Student: The target is a DUF3192 domain-containing protein, with this sequence: MQRIAMFLAILGAGASAALTGGCKSPPTQSEMAAYDYGPRPENYEKLIRDYLWPKLLDPGSAIVEFKAGPKQLFQQETALRPLRYGWGVCVWINDKNTRGVYDGPYPMVFFIRDGKIVAVNGGSDDNIIGWRYARSGCNELGAPFWTP

The starting design is an 83-residue minibinder: GPMSPEEMLRLYRRFRREARKAVKRALAKRYFGVDDDSSDEAIEAAVEKVVAAFSDEQIEALVEQEVRAAGFPDDPDFLRALQ

Modelled complex:
Amino acid sequence: MQRIAMFLAILGAGASAALTGGCKSPPTQSEMAAYDYGPRPENYEKLIRDYLWPKLLDPGSAIVEFKAGPKQLFQQETALRPLRYGWGVCVWINDKNTRGVYDGPYPMVFFIRDGKIVAVNGGSDDNIIGWRYARSGCNELGAPFWTP
Amino acid sequence: GPMSPEEMLRLYRRFRREARKAVKRALAKRYFGVDDDSSDEAIEAAVEKVVAAFSDEQIEALVEQEVRAAGFPDDPDFLRALQ
């Protein structure tokens, strides 16, 4: 009896803490504006192209459009992703598949702090969750992406 | 051009379905000792433990966080169409 009761109490407490992020509220938008984003990145296009180069099948033919940013951007913590913040950049990429064919553009959102990419949403290696986050980030940055 | 209401509704339903699966998997990894290298059987067993340990309301609350983070509309007309 005592082992079962203690085990259930531990499991219940742990589950509740995980779902609420402990005993603290998530930061408000006003509080996030006070976070240290660092200086606005000057050479963000090179930084992003260097990030993409080894990840693209044919980077030399990839069409990369910098659609919005850098602007301060954050994404609240969820069960799936940690809190992400930085200078957000919305990028549309259209690259060749394994058959050498362009499949059409897709969005990516980059978060930059102190000259580094600290988080990325979207891209061919991501999933429907991350693809939607990239679309949402591009919309928030002022460059809405219209197709899934 | 902007997505039609019907296209948005289909995307929303697909997103929620996938988010719910991902949330359960994330909880299984956090609390029940599996990771991405675990066998499919081990992961499924851990997901069953998640379903036993967390209420439907707790799971849906986490899914709602994902929906909000994904930027889906929350206006009354769209929400009404979901019903």

How does it sit on the target?

Tutor: Every structure here, and every gain, loss or tie, is a computed estimate rather than a measurement. On the binder's first helix, L11, R14 and E18 lie against target I128, F15 meets I129 and R132, and A22 and V23 cover L80. On the third helix, E66 hydrogen-bonds to target T78 and Y133, while A69 and A70 rest against Y133. In the following loop, binder F72 leans on target R132.

Student: In round one, after G1P, does the binder hold the target more or less avidly?

Tutor: Apparently neither; predicted binding looks unchanged. Glycine and proline both just graze target W146 from the binder's N-terminal tip, although the pose shifts. The starting design remains the current lead.

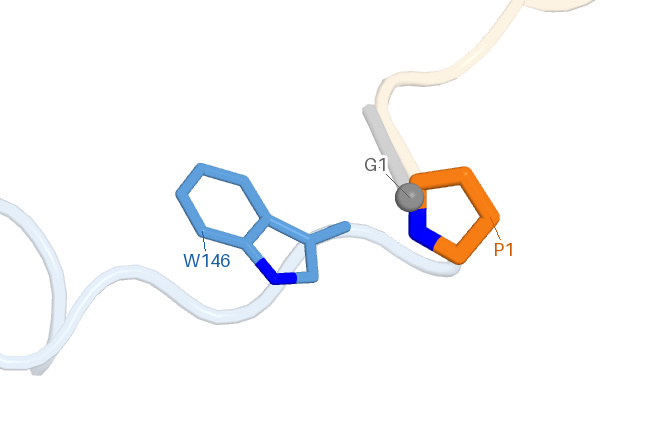
G1P beside target W146, with the old side chain gray, the new one orange and the target's residues blue. These views use one predicted model apiece and draw its polar contacts as dashes; the discussion ignores those that don't recur across predictions.

Student: Is F54Y bad news for binding?

Tutor: No, the prediction is neutral. This binder loop residue has no lasting contact with the target, with or without the added hydroxyl. The edit is not kept.

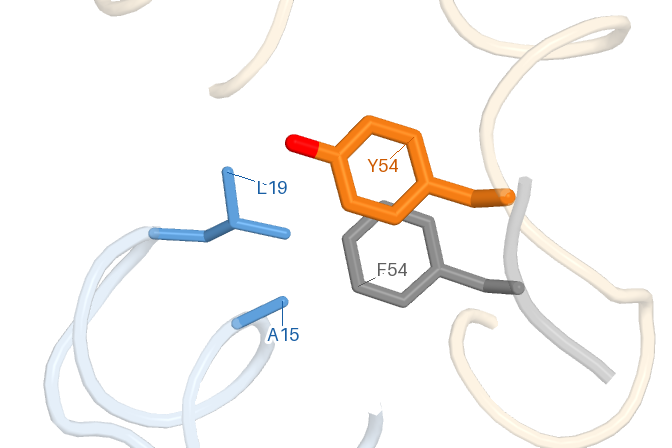
F54Y with target A15 and L19.

Student: In what direction, if any, would A70Q move binding?

Tutor: Downward, by prediction. Binder A70 touches target Y133 and hydrogen-bonds to R132 through its own backbone. Glutamine reaches the backbone of target I129 and Y133, and the pose shifts, with binder D75 and D77 gaining salt bridges. The longer side chain may disturb a close fit by more than those contacts repay. Alanine stays.

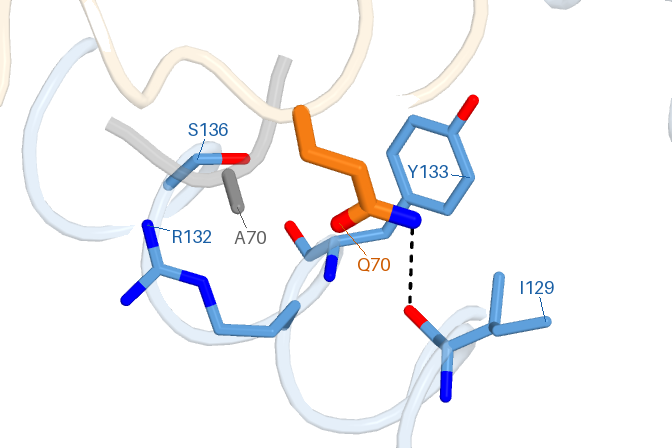
A70Q with target I129, R132, Y133 and S136.

Student: Does L11F confer improved recognition of the target?

Tutor: Yes, predicted recognition improves. Leucine on the first helix touches target I128, whereas phenylalanine reaches R132 as well. A broad, flat ring plausibly suits both the isoleucine and the arginine's long side chain. Elsewhere, binder M3 gains a backbone hydrogen bond with target W146 and binder A69 meets Q76, while binder L62 leaves A79. L11F is carried into the current lead.

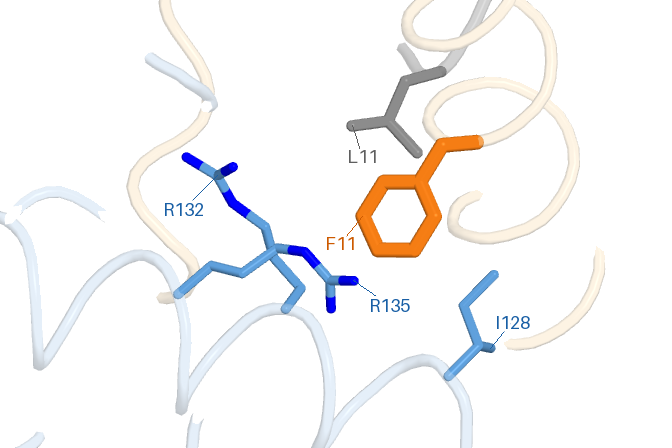
L11F with target I128, R132 and R135.

Student: Is A26G likely to be harmful to binding?

Tutor: Yes, it is predicted to be harmful. Alanine on the first helix brushes target A79 and L80, and glycine loses that touch. Glycine also tends to destabilize helices, which may contribute. A new hydrogen bond from binder Q65 to the backbone of target A79 does not rescue the edit, and it is dropped.

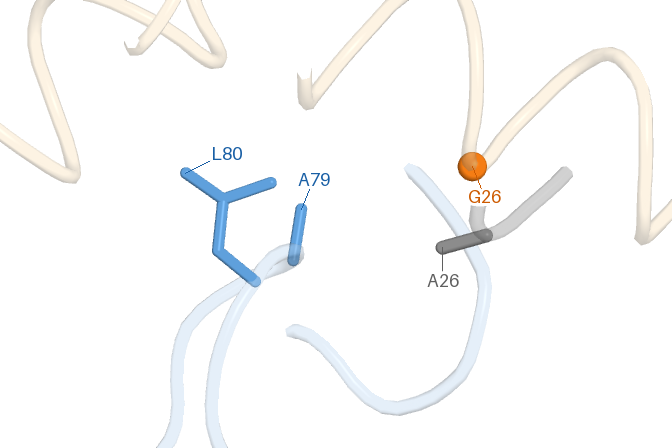
A26G with target A79 and L80.

Student: How does G1P, now made alongside F11, compare with the current lead in affinity?

Tutor: It matches the lead closely in predicted affinity. Once again, either residue only skims target W146, so glycine stays.

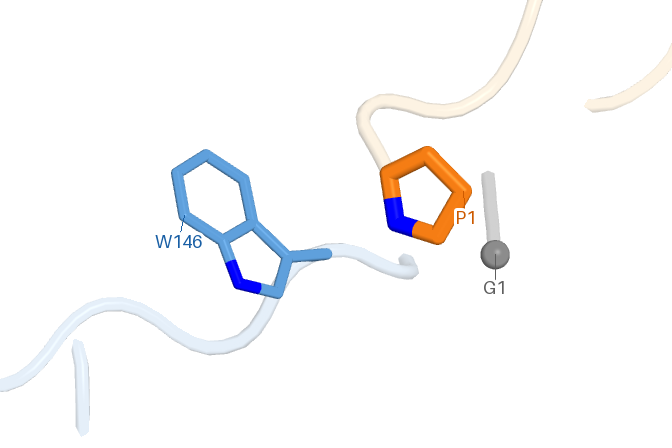
G1P near target W146.

Student: After A53V, does the binder bind more or less avidly?

Tutor: Neither, it seems; modelled binding holds steady. This position on the second helix makes no persistent target contact as alanine or valine, so the extra hydrophobic bulk probably has nothing to cover. The current lead stands.

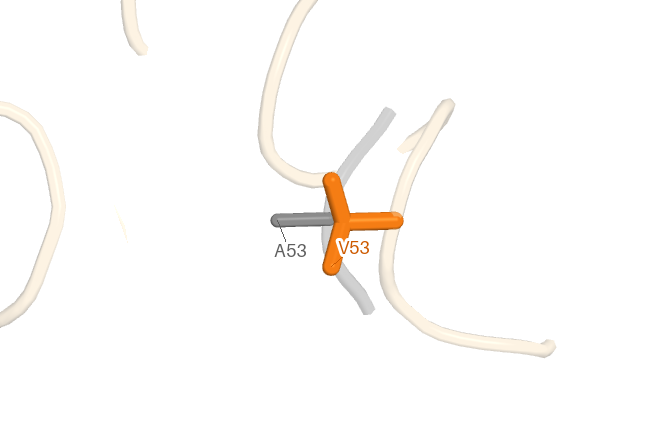
A53V, with no target residue close enough to be drawn.

Student: Is A69L bad news for binding?

Tutor: Yes, predicted binding suffers. Leucine touches the same target residues as alanine, Q76 and Y133, but the pose shifts. Neighboring binder A70 settles against target R132 and loses both its contact with Y133 and its backbone hydrogen bond to S136. Binder M3 also loses its bond to target W146. The bulk seems to unseat the third helix, so alanine is retained.

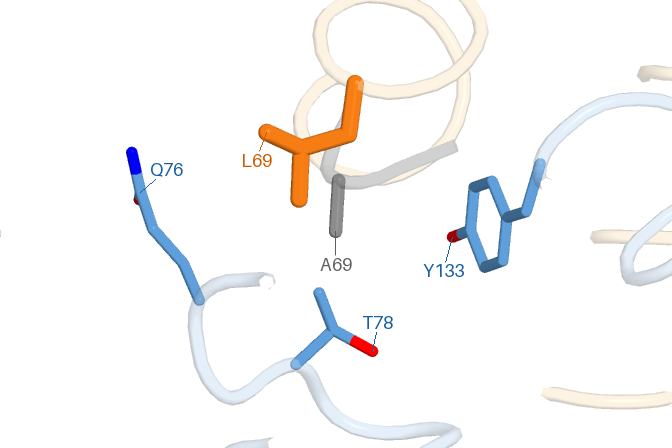
A69L with target Q76, T78 and Y133.

Student: Which way, if any, would Y31V move binding in round nine?

Tutor: Neither way; computed binding stays put. Tyrosine on the first helix lies against target A18, and valine meets target I10 instead. Binder R30 and L62 also pick up contacts with target A79. The exchange appears roughly even, and the edit is not carried forward.

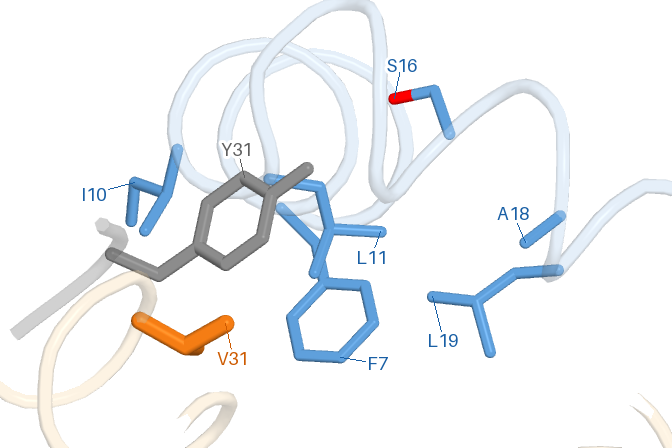
Y31V with target F7, I10, L11, S16, A18 and L19.

Student: Does F72W improve recognition of the target?

Tutor: Yes, recognition is predicted to improve. Both rings lie against target R132 from the loop after the third helix, so the partner alone does not explain the gain. Tryptophan's larger, electron-rich ring may cover the arginine better and offer a stronger cation–π interaction. The current lead now carries L11F and F72W.

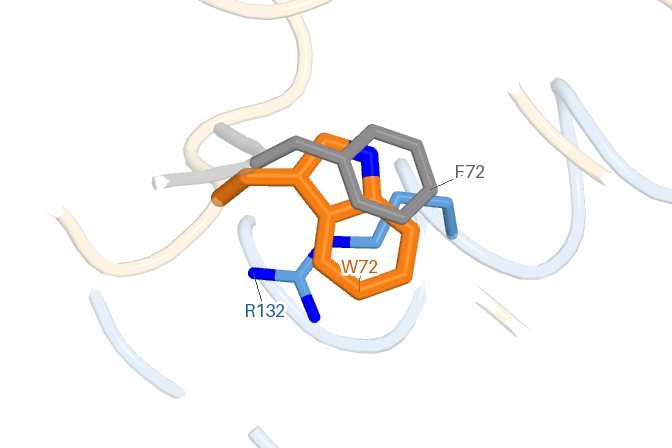
F72W beside target R132.

Student: With those edits in place, is A70Q likely to be harmful?

Tutor: Yes, and the predicted loss is large. Alanine's backbone hydrogen-bonds to target R132 and S136. Glutamine gives up those bonds for one to the backbone of I129, though it touches R132 and Y133. Binder A69 also loses target Y133, and binder G71 loses its backbone bond to R132. Crowding is again the likely cause, and the edit is dropped.

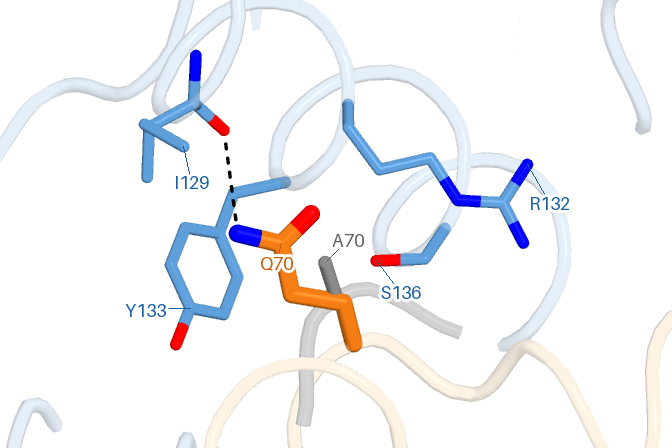
A70Q among target I129, R132, Y133 and S136.

Student: How does the V23N variant compare with the current lead in affinity?

Tutor: It falls far short in predicted affinity. Valine on the first helix makes a hydrophobic contact with target L80. With asparagine, the binder adopts a different pose, where the new side chain hydrogen-bonds to target N127. A polar amide is probably a poor partner for leucine, so valine stays.

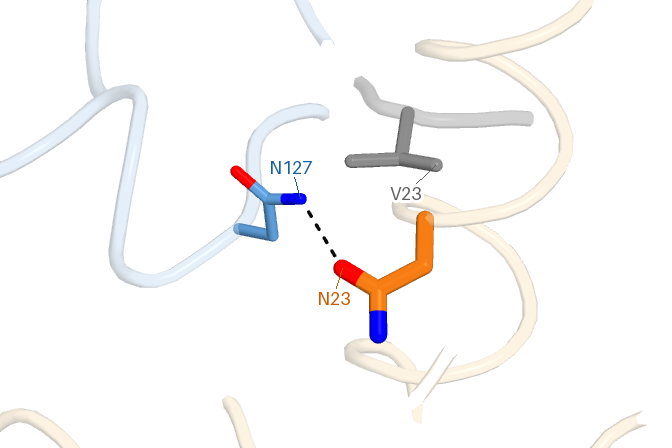
V23N with target N127, the old binder laid onto the new pose.

Student: After E66R, is the target bound more or less avidly?

Tutor: Far less avidly, the prediction suggests. Glutamate on the third helix hydrogen-bonds to target T78 and Y133 and lies against L80. Arginine is longer, oppositely charged and unable to accept those bonds, which may explain the loss. The variant cannot be placed reliably, so its contacts are unknown. Glutamate is kept.

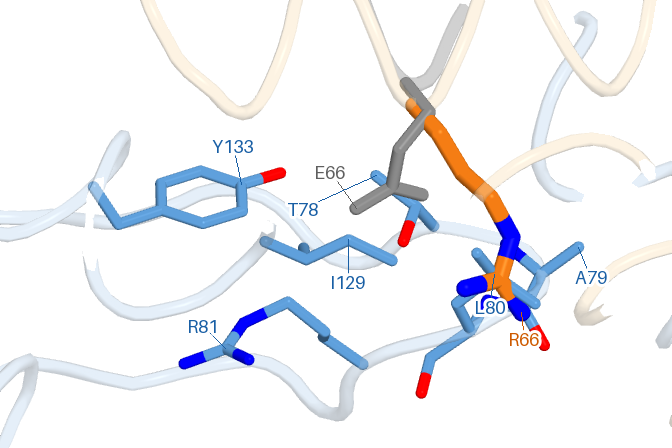
E66R laid onto the earlier design's pose, with target T78, L80, R81 and Y133 among the residues drawn.

Student: Is A70E bad news for binding?

Tutor: Yes, predicted binding suffers badly. Alanine fits against target Y133 with its backbone bonded to R132 and S136, while glutamate yields no trustworthy pose. A negative charge might look attractive near arginine, but together with the glutamine rounds, this suggests there is too little room. The current lead is unchanged.

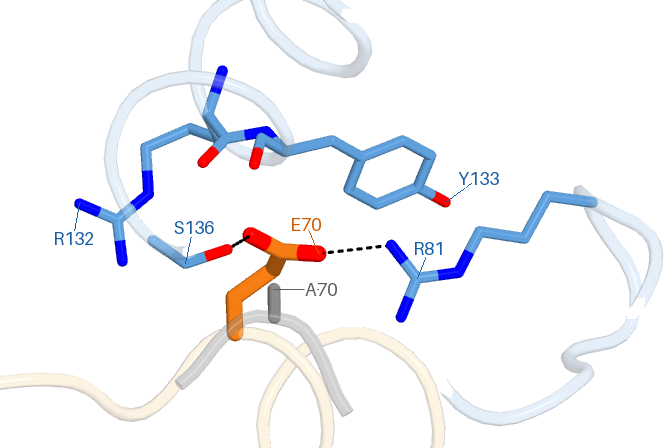
A70E with target R81, R132, Y133 and S136.

Student: In what direction, if any, would A53E move binding?

Tutor: In no direction; it is expected to stay level. Unlike alanine, glutamate reaches target R3 and forms a salt bridge, and binder F54 gains contact with target F7. A salt bridge may only just repay the cost of taking its charges out of water. The edit is left out.

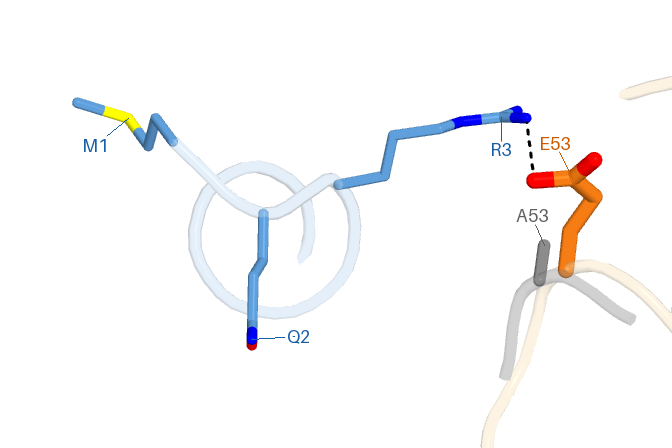
A53E with target M1, Q2 and R3.

Student: Does M3E confer better recognition?

Tutor: No; predicted recognition is unaffected. Methionine in the binder's N-terminal loop grazes target W146 and T147. Glutamate hydrogen-bonds to the backbone of T147 and rests against T147 and P148, while binder F54 meets target L19. Contacts between chain ends may be too mobile to add much. Methionine stays.

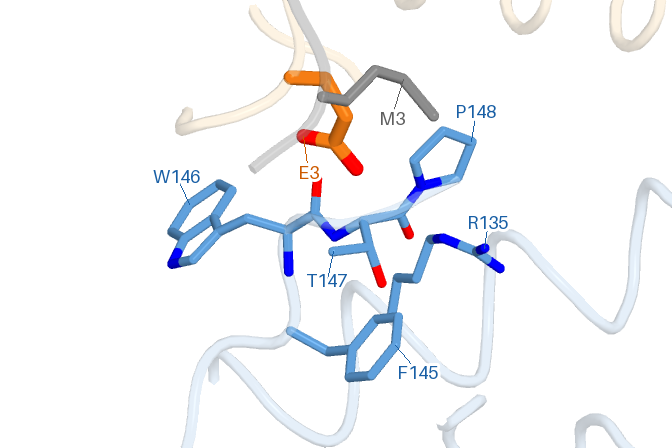
M3E with target R135, F145, W146, T147 and P148.

Student: Is F11M likely to harm binding?

Tutor: Yes, harm is predicted. In the current lead, phenylalanine spans target I128, R132 and R135, whereas methionine scarcely reaches I128. Both leucine and methionine therefore trail the ring, which suggests that hydrophobicity alone is not enough here. F11 is retained.

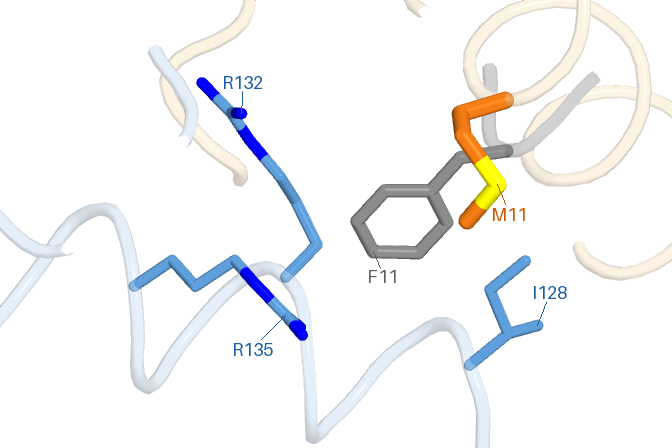
F11M with target I128, R132 and R135.

Student: How does D74N compare with the current lead in affinity?

Tutor: It outperforms the lead in predicted affinity. Neither aspartate nor asparagine at this loop position holds a contact with the target, but neighboring binder D75 now lies against target R132 and forms a salt bridge with it. Removing the adjacent negative charge may let the loop settle with D75 facing the arginine. The edit is kept.

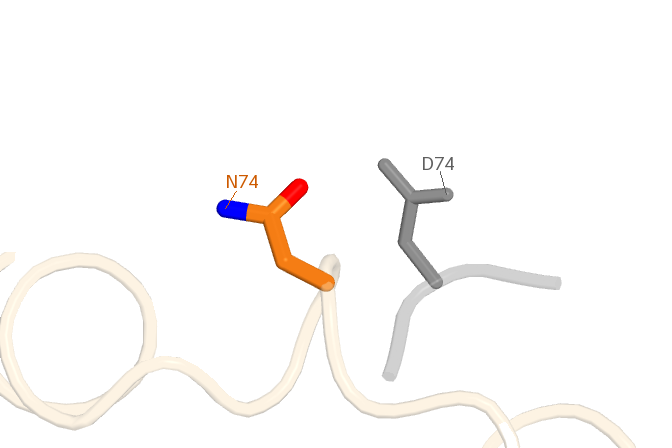
D74N, the old binder laid onto the new pose, with no target residue close enough to be drawn.

Student: Which design is best overall?

Tutor: The one carrying L11F, F72W and D74N: GPMSPEEMLRFYRRFRREARKAVKRALAKRYFGVDDDSSDEAIEAAVEKVVAAFSDEQIEALVEQEVRAAGWPNDPDFLRALQ

It is predicted to bind far better than the starting design, and its interface is modelled with confidence.

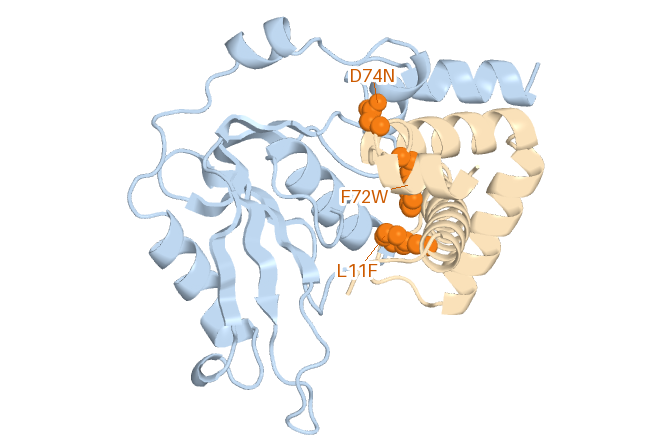
The whole final complex, with the target pale blue, the binder pale orange and the side chains that differ from the start as orange spheres.

Student: What does this target want from a binder?

Tutor: The predictions favor aromatic rings around target R132. Binder F11 covers it along with I128 and R135, F15 covers it along with I129, and W72 meets it from the loop, where tryptophan does better than phenylalanine. They also favor neutral asparagine at binder position 74, apparently because it helps acidic D75 pair with the same arginine.

At target L80, they favor the hydrophobic contact of binder V23, with alanine rather than glycine nearby at position 26. At target T78 and Y133, they favor the hydrogen-bond acceptor E66, followed by small side chains at binder positions 69 and 70. Those alanines probably let the backbone of A70 and G71 come close enough to bond with the target.

The edits to avoid, by these predictions, are added bulk at binder positions 69 and 70, charge reversal at 66, a polar amide at 23 and loss of the ring at 11. Those tried at 1, 3, 31, 53 and 54 make little difference, even when they add contacts. What the predictions favor is fuller coverage of target R132 that leaves the close fit at L80 and Y133 intact.